Target, a rhodanese-related sulfurtransferase or one domain of it: MKSVKEMVDEANAIVDHLPGAEALALHGREDVTFVDLRDIRELKREGRVPGAFHCPRGMLEFWLDPASPYANDVFQKGGTYVFFCAAGWRSALAARTAQEMGLEGVTHIEDGFAGWRDAGGAVETD

Starting nanobody, numbered sequentially along the chain: EVQLVESGGGVVQPGGSLRLSCVASRITVSIRTMAWYRQTPGNQRDWLATILSSGYKLYADSVKGRFTVSRDNAKNTVYLQMNSLRPEDTALYYCRDNNHDYWGQGTLVTVSS

In silico complex, binder last:
Amino acid sequence: MKSVKEMVDEANAIVDHLPGAEALALHGREDVTFVDLRDIRELKREGRVPGAFHCPRGMLEFWLDPASPYANDVFQKGGTYVFFCAAGWRSALAARTAQEMGLEGVTHIEDGFAGWRDAGGAVETD
Amino acid sequence: EVQLVESGGGVVQPGGSLRLSCVASRITVSIRTMAWYRQTPGNQRDWLATILSSGYKLYADSVKGRFTVSRDNAKNTVYLQMNSLRPEDTALYYCRDNNHDYWGQGTLVTVSS
């Protein structure tokens, strides 16, 4: 059975990624959409990146596909999409999947929300 | 093995310009996130600029407007154009492949009269 670690390593070899410290420079730009892939309970407990679009990992493919009944217009904006999860593993897999589906401009935060917070990124709590 | 070789460093007067080059082997820079960092003695490396595989560019506030990152895909090379150099820009400059966390050996830039 192929391990998730092996899958993440393979994904990171072919998708863009950057540490949270570099991702700070993208925050607030009109042509950049941050996409939070965490479960809603993680957002409630840990806080949010201000302005990030919440797309739980389990719905991503269905929100991306314009022919899906669940298609979300956020993925038609164009520009740069910065995917993230808690630690960068789910977002690595998600970025690879989105790239395979034809989403352009996708990158992800390799150390996730943890790296974002460690770098001093803005956090919004409910 | 991936190799990143920086060049173009040297001694330049304040207000001058330099263009640094990072030639890559065993990777294709057009499909990588590539970054420039610098380091002064006794300090950690400071991030300067990043170019995503899409061509999207981002810069640290300390160099925005003075430095430009770019690439030439045919030469498998990433550049850092440095303008309006100041003595505090004196440092060892590194190229990084973010996808595999590979670093070059560095090229020295000295800005002095």

The site spanned the target's Asn12 to Val32, largely helix and loop, with Thr80, Gly105, Thr107 and Glu110 nearby. The target's Asp16 hydrogen-bonded to the nanobody's Thr33 and Ser53, and its Glu22 to the nanobody's Tyr37, Thr50 and Asn98. All structures and binding effects here were predicted from computer-generated interfaces, not measured. Each candidate was compared with the parent sequence, the best design up to that point, and every mutation was in the nanobody.

## Candidate 1: position 54

With threonine in place of Ser54, predicted affinity decreased sharply. This CDR2 serine had only grazed the target's Asp16. Threonine packed against the target's Gly105, but neighboring Ser53 lost its backbone hydrogen bond to Asp16, suggesting that the added methyl group displaced the loop.

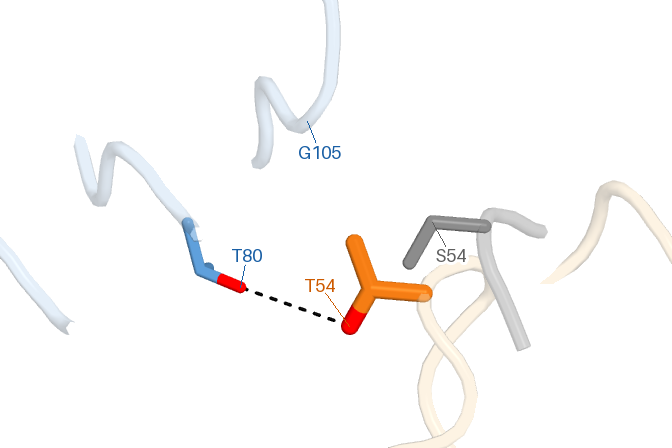
Threonine (new, orange) in place of Ser54 (old, gray), with the target's Thr80 and Gly105 in blue. Dashes in these pictures mark polar contacts in a single prediction; only those that persist from model to model count as bonds in the text.

## Candidate 2: positions 31, 56 and 98

Lysine in place of Ile31, arginine in place of Tyr56 and tyrosine in place of Asn98 gave a design predicted to bind more weakly. In CDR2, Tyr56 had packed against the target's Leu26, Arg29, Asp31 and Val32, hydrogen-bonding to Arg29 and Asp31. Arginine formed a salt bridge with Asp31 and a hydrogen bond to the target's Thr80, but kept only the Leu26 packing and brought positive charge near Arg29. That trade may have outweighed the new packing from Tyr98 in CDR3. Lys31 hardly reached the target.

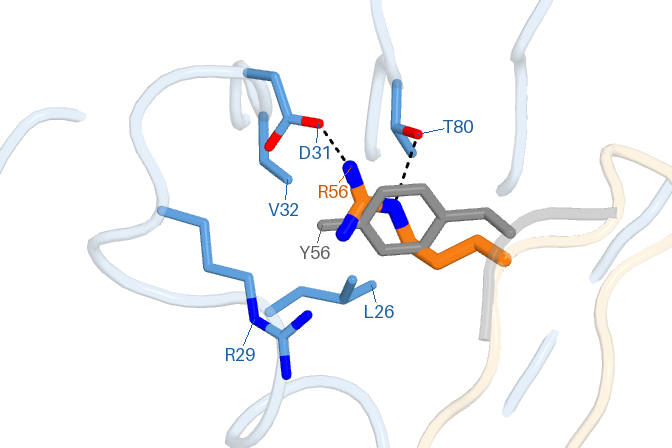
Arginine in place of Tyr56, with the target's Leu26, Arg29, Asp31, Val32 and Thr80.

## Candidate 3: position 53

Proline in place of Ser53 was expected to make a much weaker binder. Serine had hydrogen-bonded to the target's Asp16 through both backbone and side chain. Proline has neither an amide hydrogen nor a hydroxyl to offer, which may explain why no reliable binding pose emerged.

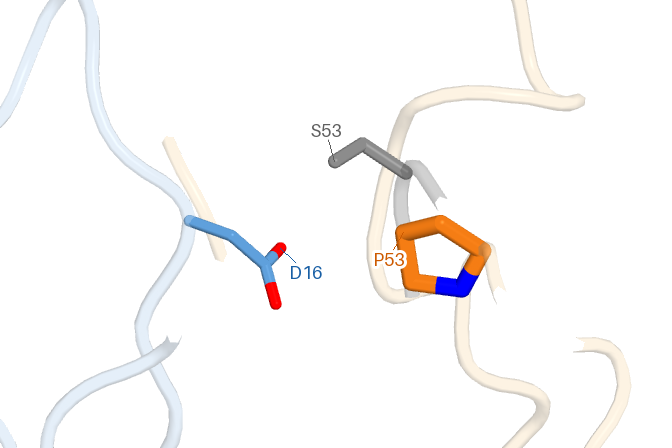
Proline in place of Ser53, with the target's Asp16.

## Candidate 4: position 58

Predicted affinity fell steeply with proline in place of Leu58. This CDR2 leucine had rested against the target helix bearing Glu22, Ala25 and Leu26. The complex could not be modelled with confidence; proline probably removed that nonpolar cover and distorted the backbone.

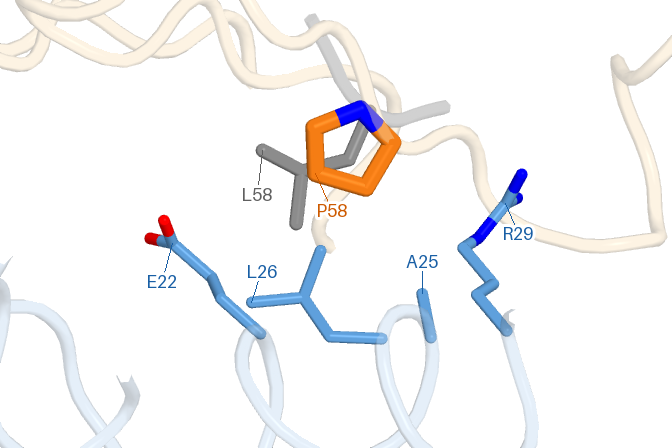
Proline in place of Leu58, with the target's Glu22, Ala25, Leu26 and Arg29.

## Candidate 5: positions 32, 56 and 99

A candidate with valine in place of Arg32, leucine in place of Tyr56 and leucine in place of Asn99 was predicted to bind more weakly. The nanobody's Val32 had no consistent contact, and Leu56 kept only packing against the target's Arg29. In CDR3, Leu99 exchanged hydrogen bonds to the backbone of the target's Asn12 and Val15 for packing on residues 13 to 15. Ser53 also let go of the target's Asp16. Nonpolar contact apparently did not repay the lost hydrogen bonds.

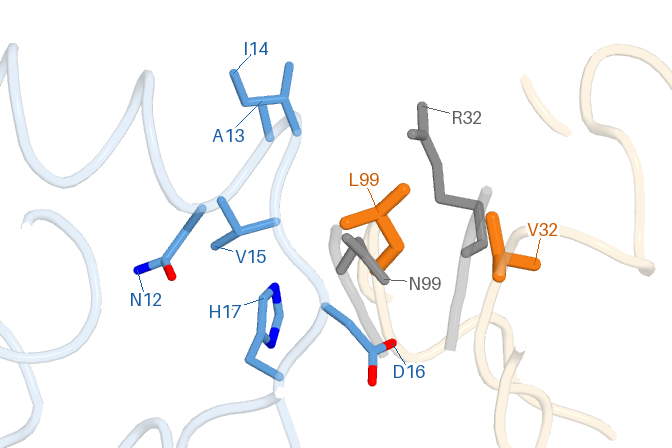
Leucine in place of Asn99 and valine in place of Arg32, with the target's Asn12 through His17.

## Candidate 6: positions 53, 54 and 56

Arginine in place of Ser53, histidine in place of Ser54 and phenylalanine in place of Tyr56 greatly decreased predicted affinity. No trustworthy pose was found. Bulky residues may have crowded the target's Asp16, while phenylalanine lacked the hydroxyl suited to the target's Arg29 and Asp31.

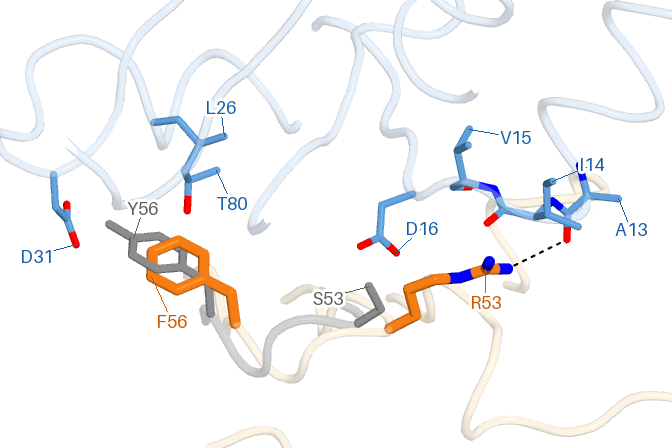
Phenylalanine in place of Tyr56 and arginine in place of Ser53, with target residues including Asp16, Leu26 and Asp31.

## Candidate 7: positions 35, 50 and 56

With proline in place of Ala35, glutamine in place of Thr50 and aspartate in place of Tyr56, the nanobody was expected to be a far weaker binder. Its placement was uncertain. Proline could have strained the fold, glutamine may have been too long for Thr50's bond to the target's Glu22, and aspartate risked repelling the target's Asp31.

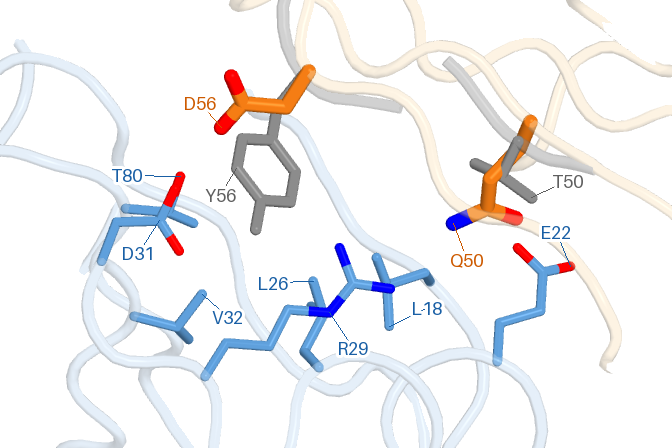
Aspartate in place of Tyr56 and glutamine in place of Thr50, laid onto the parent's pose, with the target's Glu22, Arg29 and Asp31.

## Candidate 8: position 33

Alanine in place of Thr33 increased predicted affinity, and this candidate became the parent sequence. The CDR1 residue kept its backbone hydrogen bond to the target's Asp16 but lost the side-chain one. The hydroxyl was evidently dispensable here, though the contacts did not explain the gain.

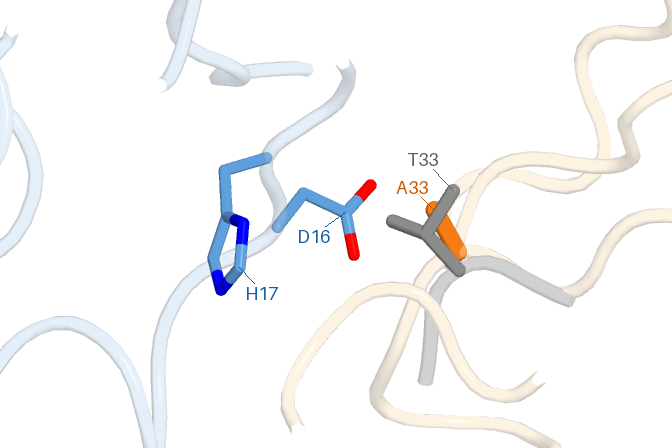
Alanine in place of Thr33, with the target's Asp16 and His17.

## Candidate 9: position 32

With asparagine in place of Arg32, the design was predicted to bind more tightly and was carried forward. Both residues merely brushed the target's Ala13 and Asp16. Elsewhere, the nanobody's Ala33, Leu52 and Leu58 gained packing against the target's Asp16, Leu18 and Glu22, respectively. A shorter, neutral side chain in CDR1 may have let the surfaces settle closer.

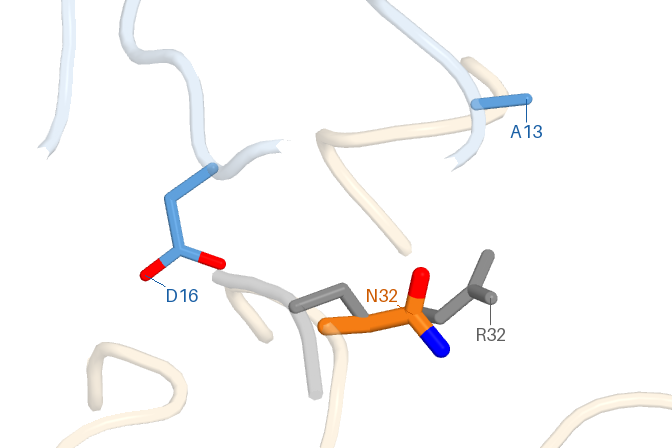
Asparagine in place of Arg32, with the target's Ala13 and Asp16.

## Candidate 10: position 56

Arginine in place of Tyr56, this time alone, was expected to give a much weaker binder. No dependable pose remained. As inferred for candidate 2, a flexible cation near the target's Arg29 seemed a poor substitute for a neutral ring that both packed and hydrogen-bonded.

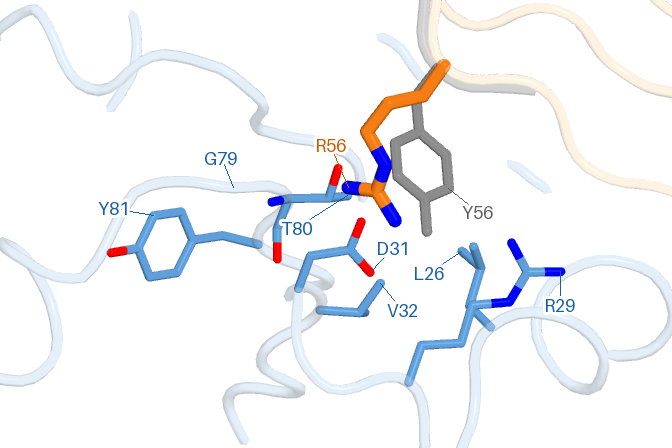
Arginine in place of Tyr56, laid onto the parent's pose, with the target's Leu26, Arg29, Asp31 and Val32.

## Candidate 11: position 98

Aspartate in place of Asn98 caused a large decrease in predicted affinity. An amide that had hydrogen-bonded to the target's Glu22 became a negative charge beside it, and the packing gained in candidate 9 disappeared. Since the two side chains are nearly the same size, repulsion was the likely cause.

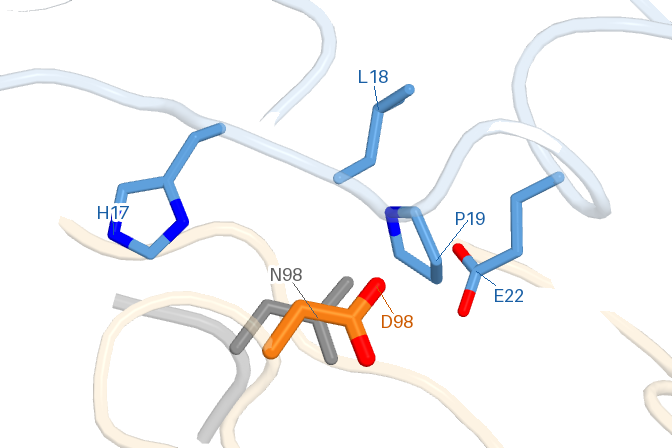
Aspartate in place of Asn98, with the target's His17, Leu18, Pro19 and Glu22.

## Candidate 12: position 59

Phenylalanine in place of Tyr59 left predicted affinity essentially unchanged, and the parent was kept. This CDR2 tyrosine had only skimmed the target's Ala25 and Arg29, and phenylalanine still skimmed Ala25, so the hydroxyl appeared to contribute little.

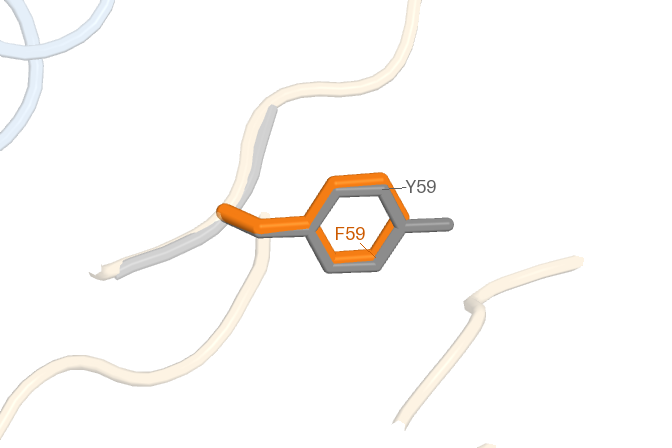
Phenylalanine in place of Tyr59, with no target residue close enough to be drawn.

## Candidate 13: position 100

With asparagine in place of His100, the nanobody was predicted to bind about as tightly as the parent, which was retained. Packing between this CDR3 residue and the target's Ala13 faded to a light touch, suggesting that it had mattered little.

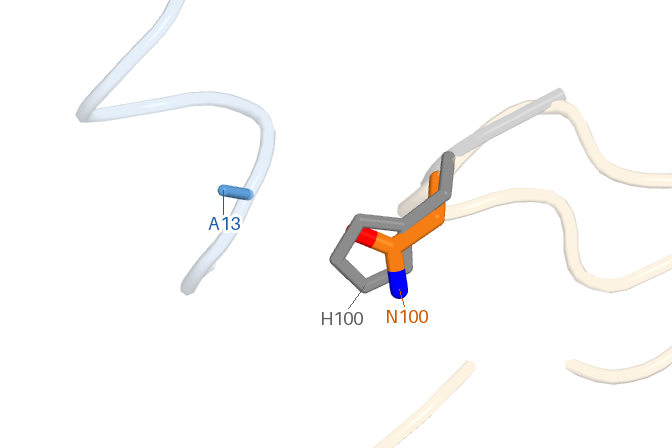
Asparagine in place of His100, with the target's Ala13.

## Candidate 14: position 53

Predicted affinity dropped heavily with asparagine in place of Ser53. Asparagine preserved the hydrogen bonds to the target's Asp16 and even packed against it, yet the packing that Ala33, Leu52 and Leu58 had gained in candidate 9 was lost. The larger side chain may have propped the surfaces apart.

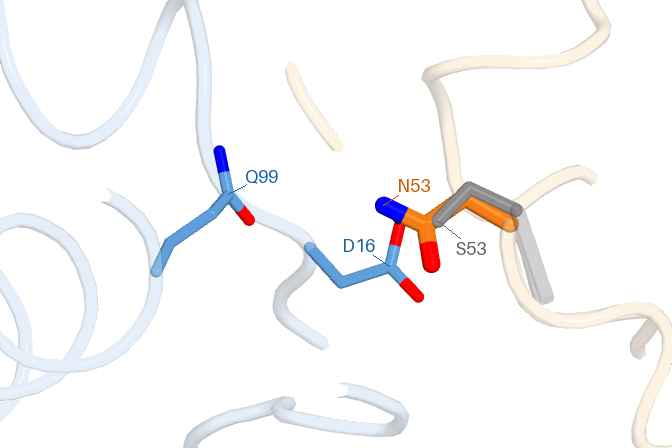
Asparagine in place of Ser53, with the target's Asp16 and Gln99.

## Candidate 15: positions 33, 52 and 56

Lysine in place of Ala33, histidine in place of Leu52 and glutamate in place of Tyr56 produced a design predicted to bind far more weakly. No convincing pose formed. Possible causes were crowding by lysine at the target's Asp16, a polar ring against its Leu18, and negative charge near its Asp31.

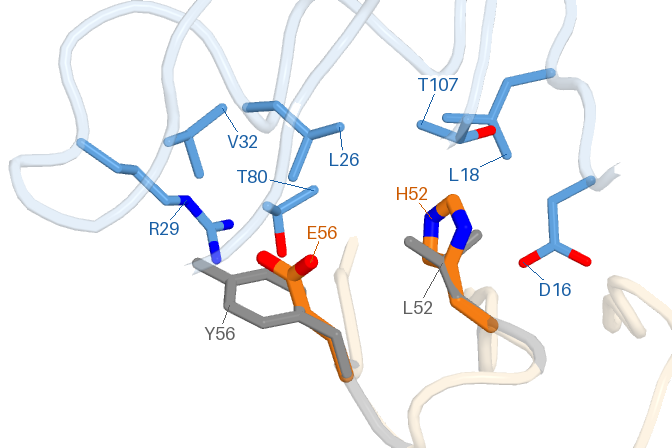
Glutamate in place of Tyr56 and histidine in place of Leu52, laid onto the parent's pose, with the target's Asp16, Leu18, Leu26 and Arg29.

## Candidate 16: positions 50, 56 and 96

With aspartate in place of Thr50, arginine in place of Tyr56 and methionine in place of Arg96, a much weaker binder was expected. The pose was again unresolved. Arg56 had already fared badly alone. In addition, aspartate presumably repelled the target's Glu22, and methionine could not keep the salt bridges from Arg96 in CDR3 to the target's Glu22 and Glu110.

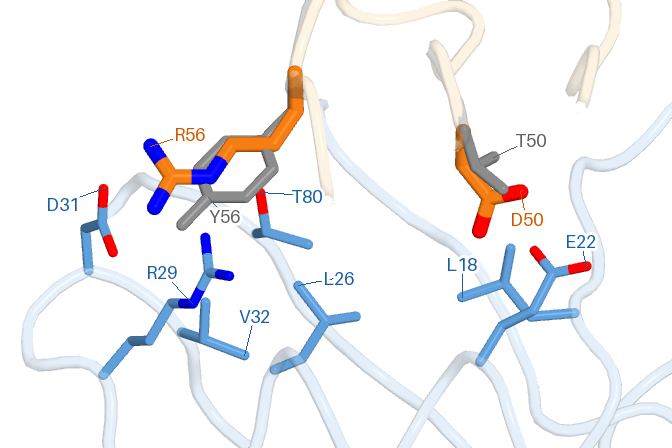
Arginine in place of Tyr56 and aspartate in place of Thr50, laid onto the parent's pose, with the target's Glu22, Arg29 and Asp31.

## Candidate 17: positions 31, 33 and 98

Lysine in place of Ile31, threonine in place of Ala33 and tyrosine in place of Asn98 increased predicted affinity, making this the new parent sequence. Tyr98 kept the hydrogen bond to the target's Glu22 while packing against its His17, Leu18, Pro19 and Glu22. Thr33 bonded to the target's Asp16 and His17 backbone, and framework Trp47 gained a bond to Glu22. Lys31 made no lasting contact. The ring's broad coverage was a plausible contributor, but no mutation's share was isolated.

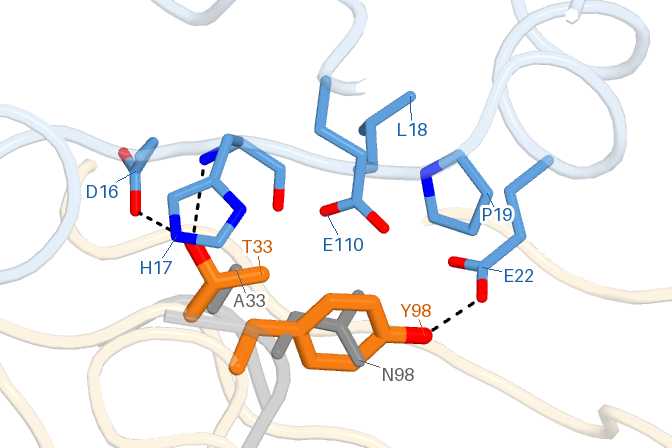
Tyrosine in place of Asn98 and threonine in place of Ala33, with the target's Asp16 through Pro19 and Glu22.

## Candidate 18: positions 33, 57 and 98

The combination of proline in place of Thr33, alanine in place of Lys57 and asparagine in place of Tyr98 was predicted to bind more weakly. Proline packed against the target's Asp16 without hydrogen bonding, and Asn98 bonded to the target's Glu22 without the ring's packing. Either loss could have mattered. Position 57 in CDR2 stayed marginal, just reaching the target's Arg29.

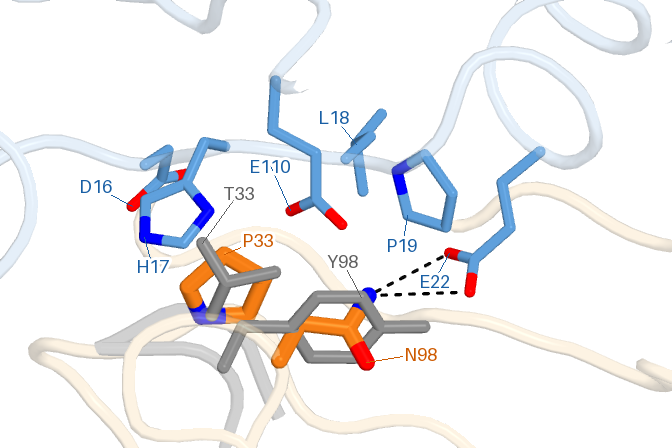
Asparagine in place of Tyr98 and proline in place of Thr33, with the target's Asp16 through Pro19 and Glu22.

## The final design

Candidate 17 was best overall: EVQLVESGGGVVQPGGSLRLSCVASRITVSKNTMAWYRQTPGNQRDWLATILSSGYKLYADSVKGRFTVSRDNAKNTVYLQMNSLRPEDTALYYCRDYNHDYWGQGTLVTVSS

It differed from the start by Lys31, Asn32 and Tyr98, with Thr33 restored. It was predicted to bind far more tightly, through a confidently modelled interface.

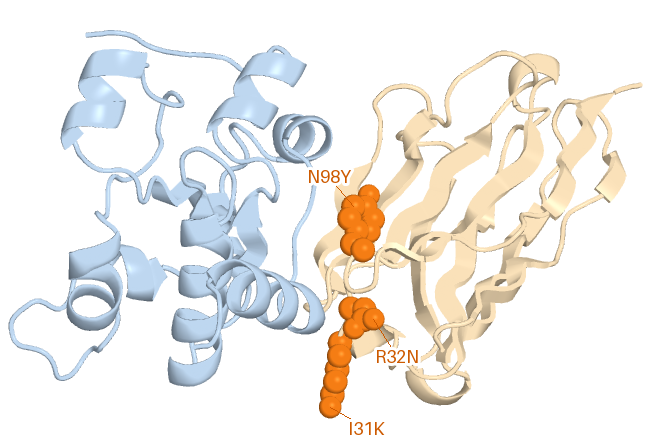
The final complex, with the target pale blue, the nanobody pale orange and side chains that differ from the start as orange spheres.

The predictions favored small residues around the target's Asp16: serine at nanobody positions 53 and 54, and threonine or alanine at 33, with short, neutral asparagine at 32. At the target's Glu22, the best design offered hydrogen-bond donors from Tyr37, Trp47, Thr50 and Tyr98, whose ring also covered the adjoining loop. Leu58 supplied nonpolar packing on the helix, and Asn99 bonded to the target's backbone. At position 56, the predictions favored tyrosine, able to pack and hydrogen-bond across the target's Leu26, Arg29, Asp31 and Val32. Positions 59 and 100 tolerated the changes tried. The predictions argued against negative charge beside Glu22, charged replacements for Tyr56, extra bulk at 53 or 54, and proline at 53 or 58.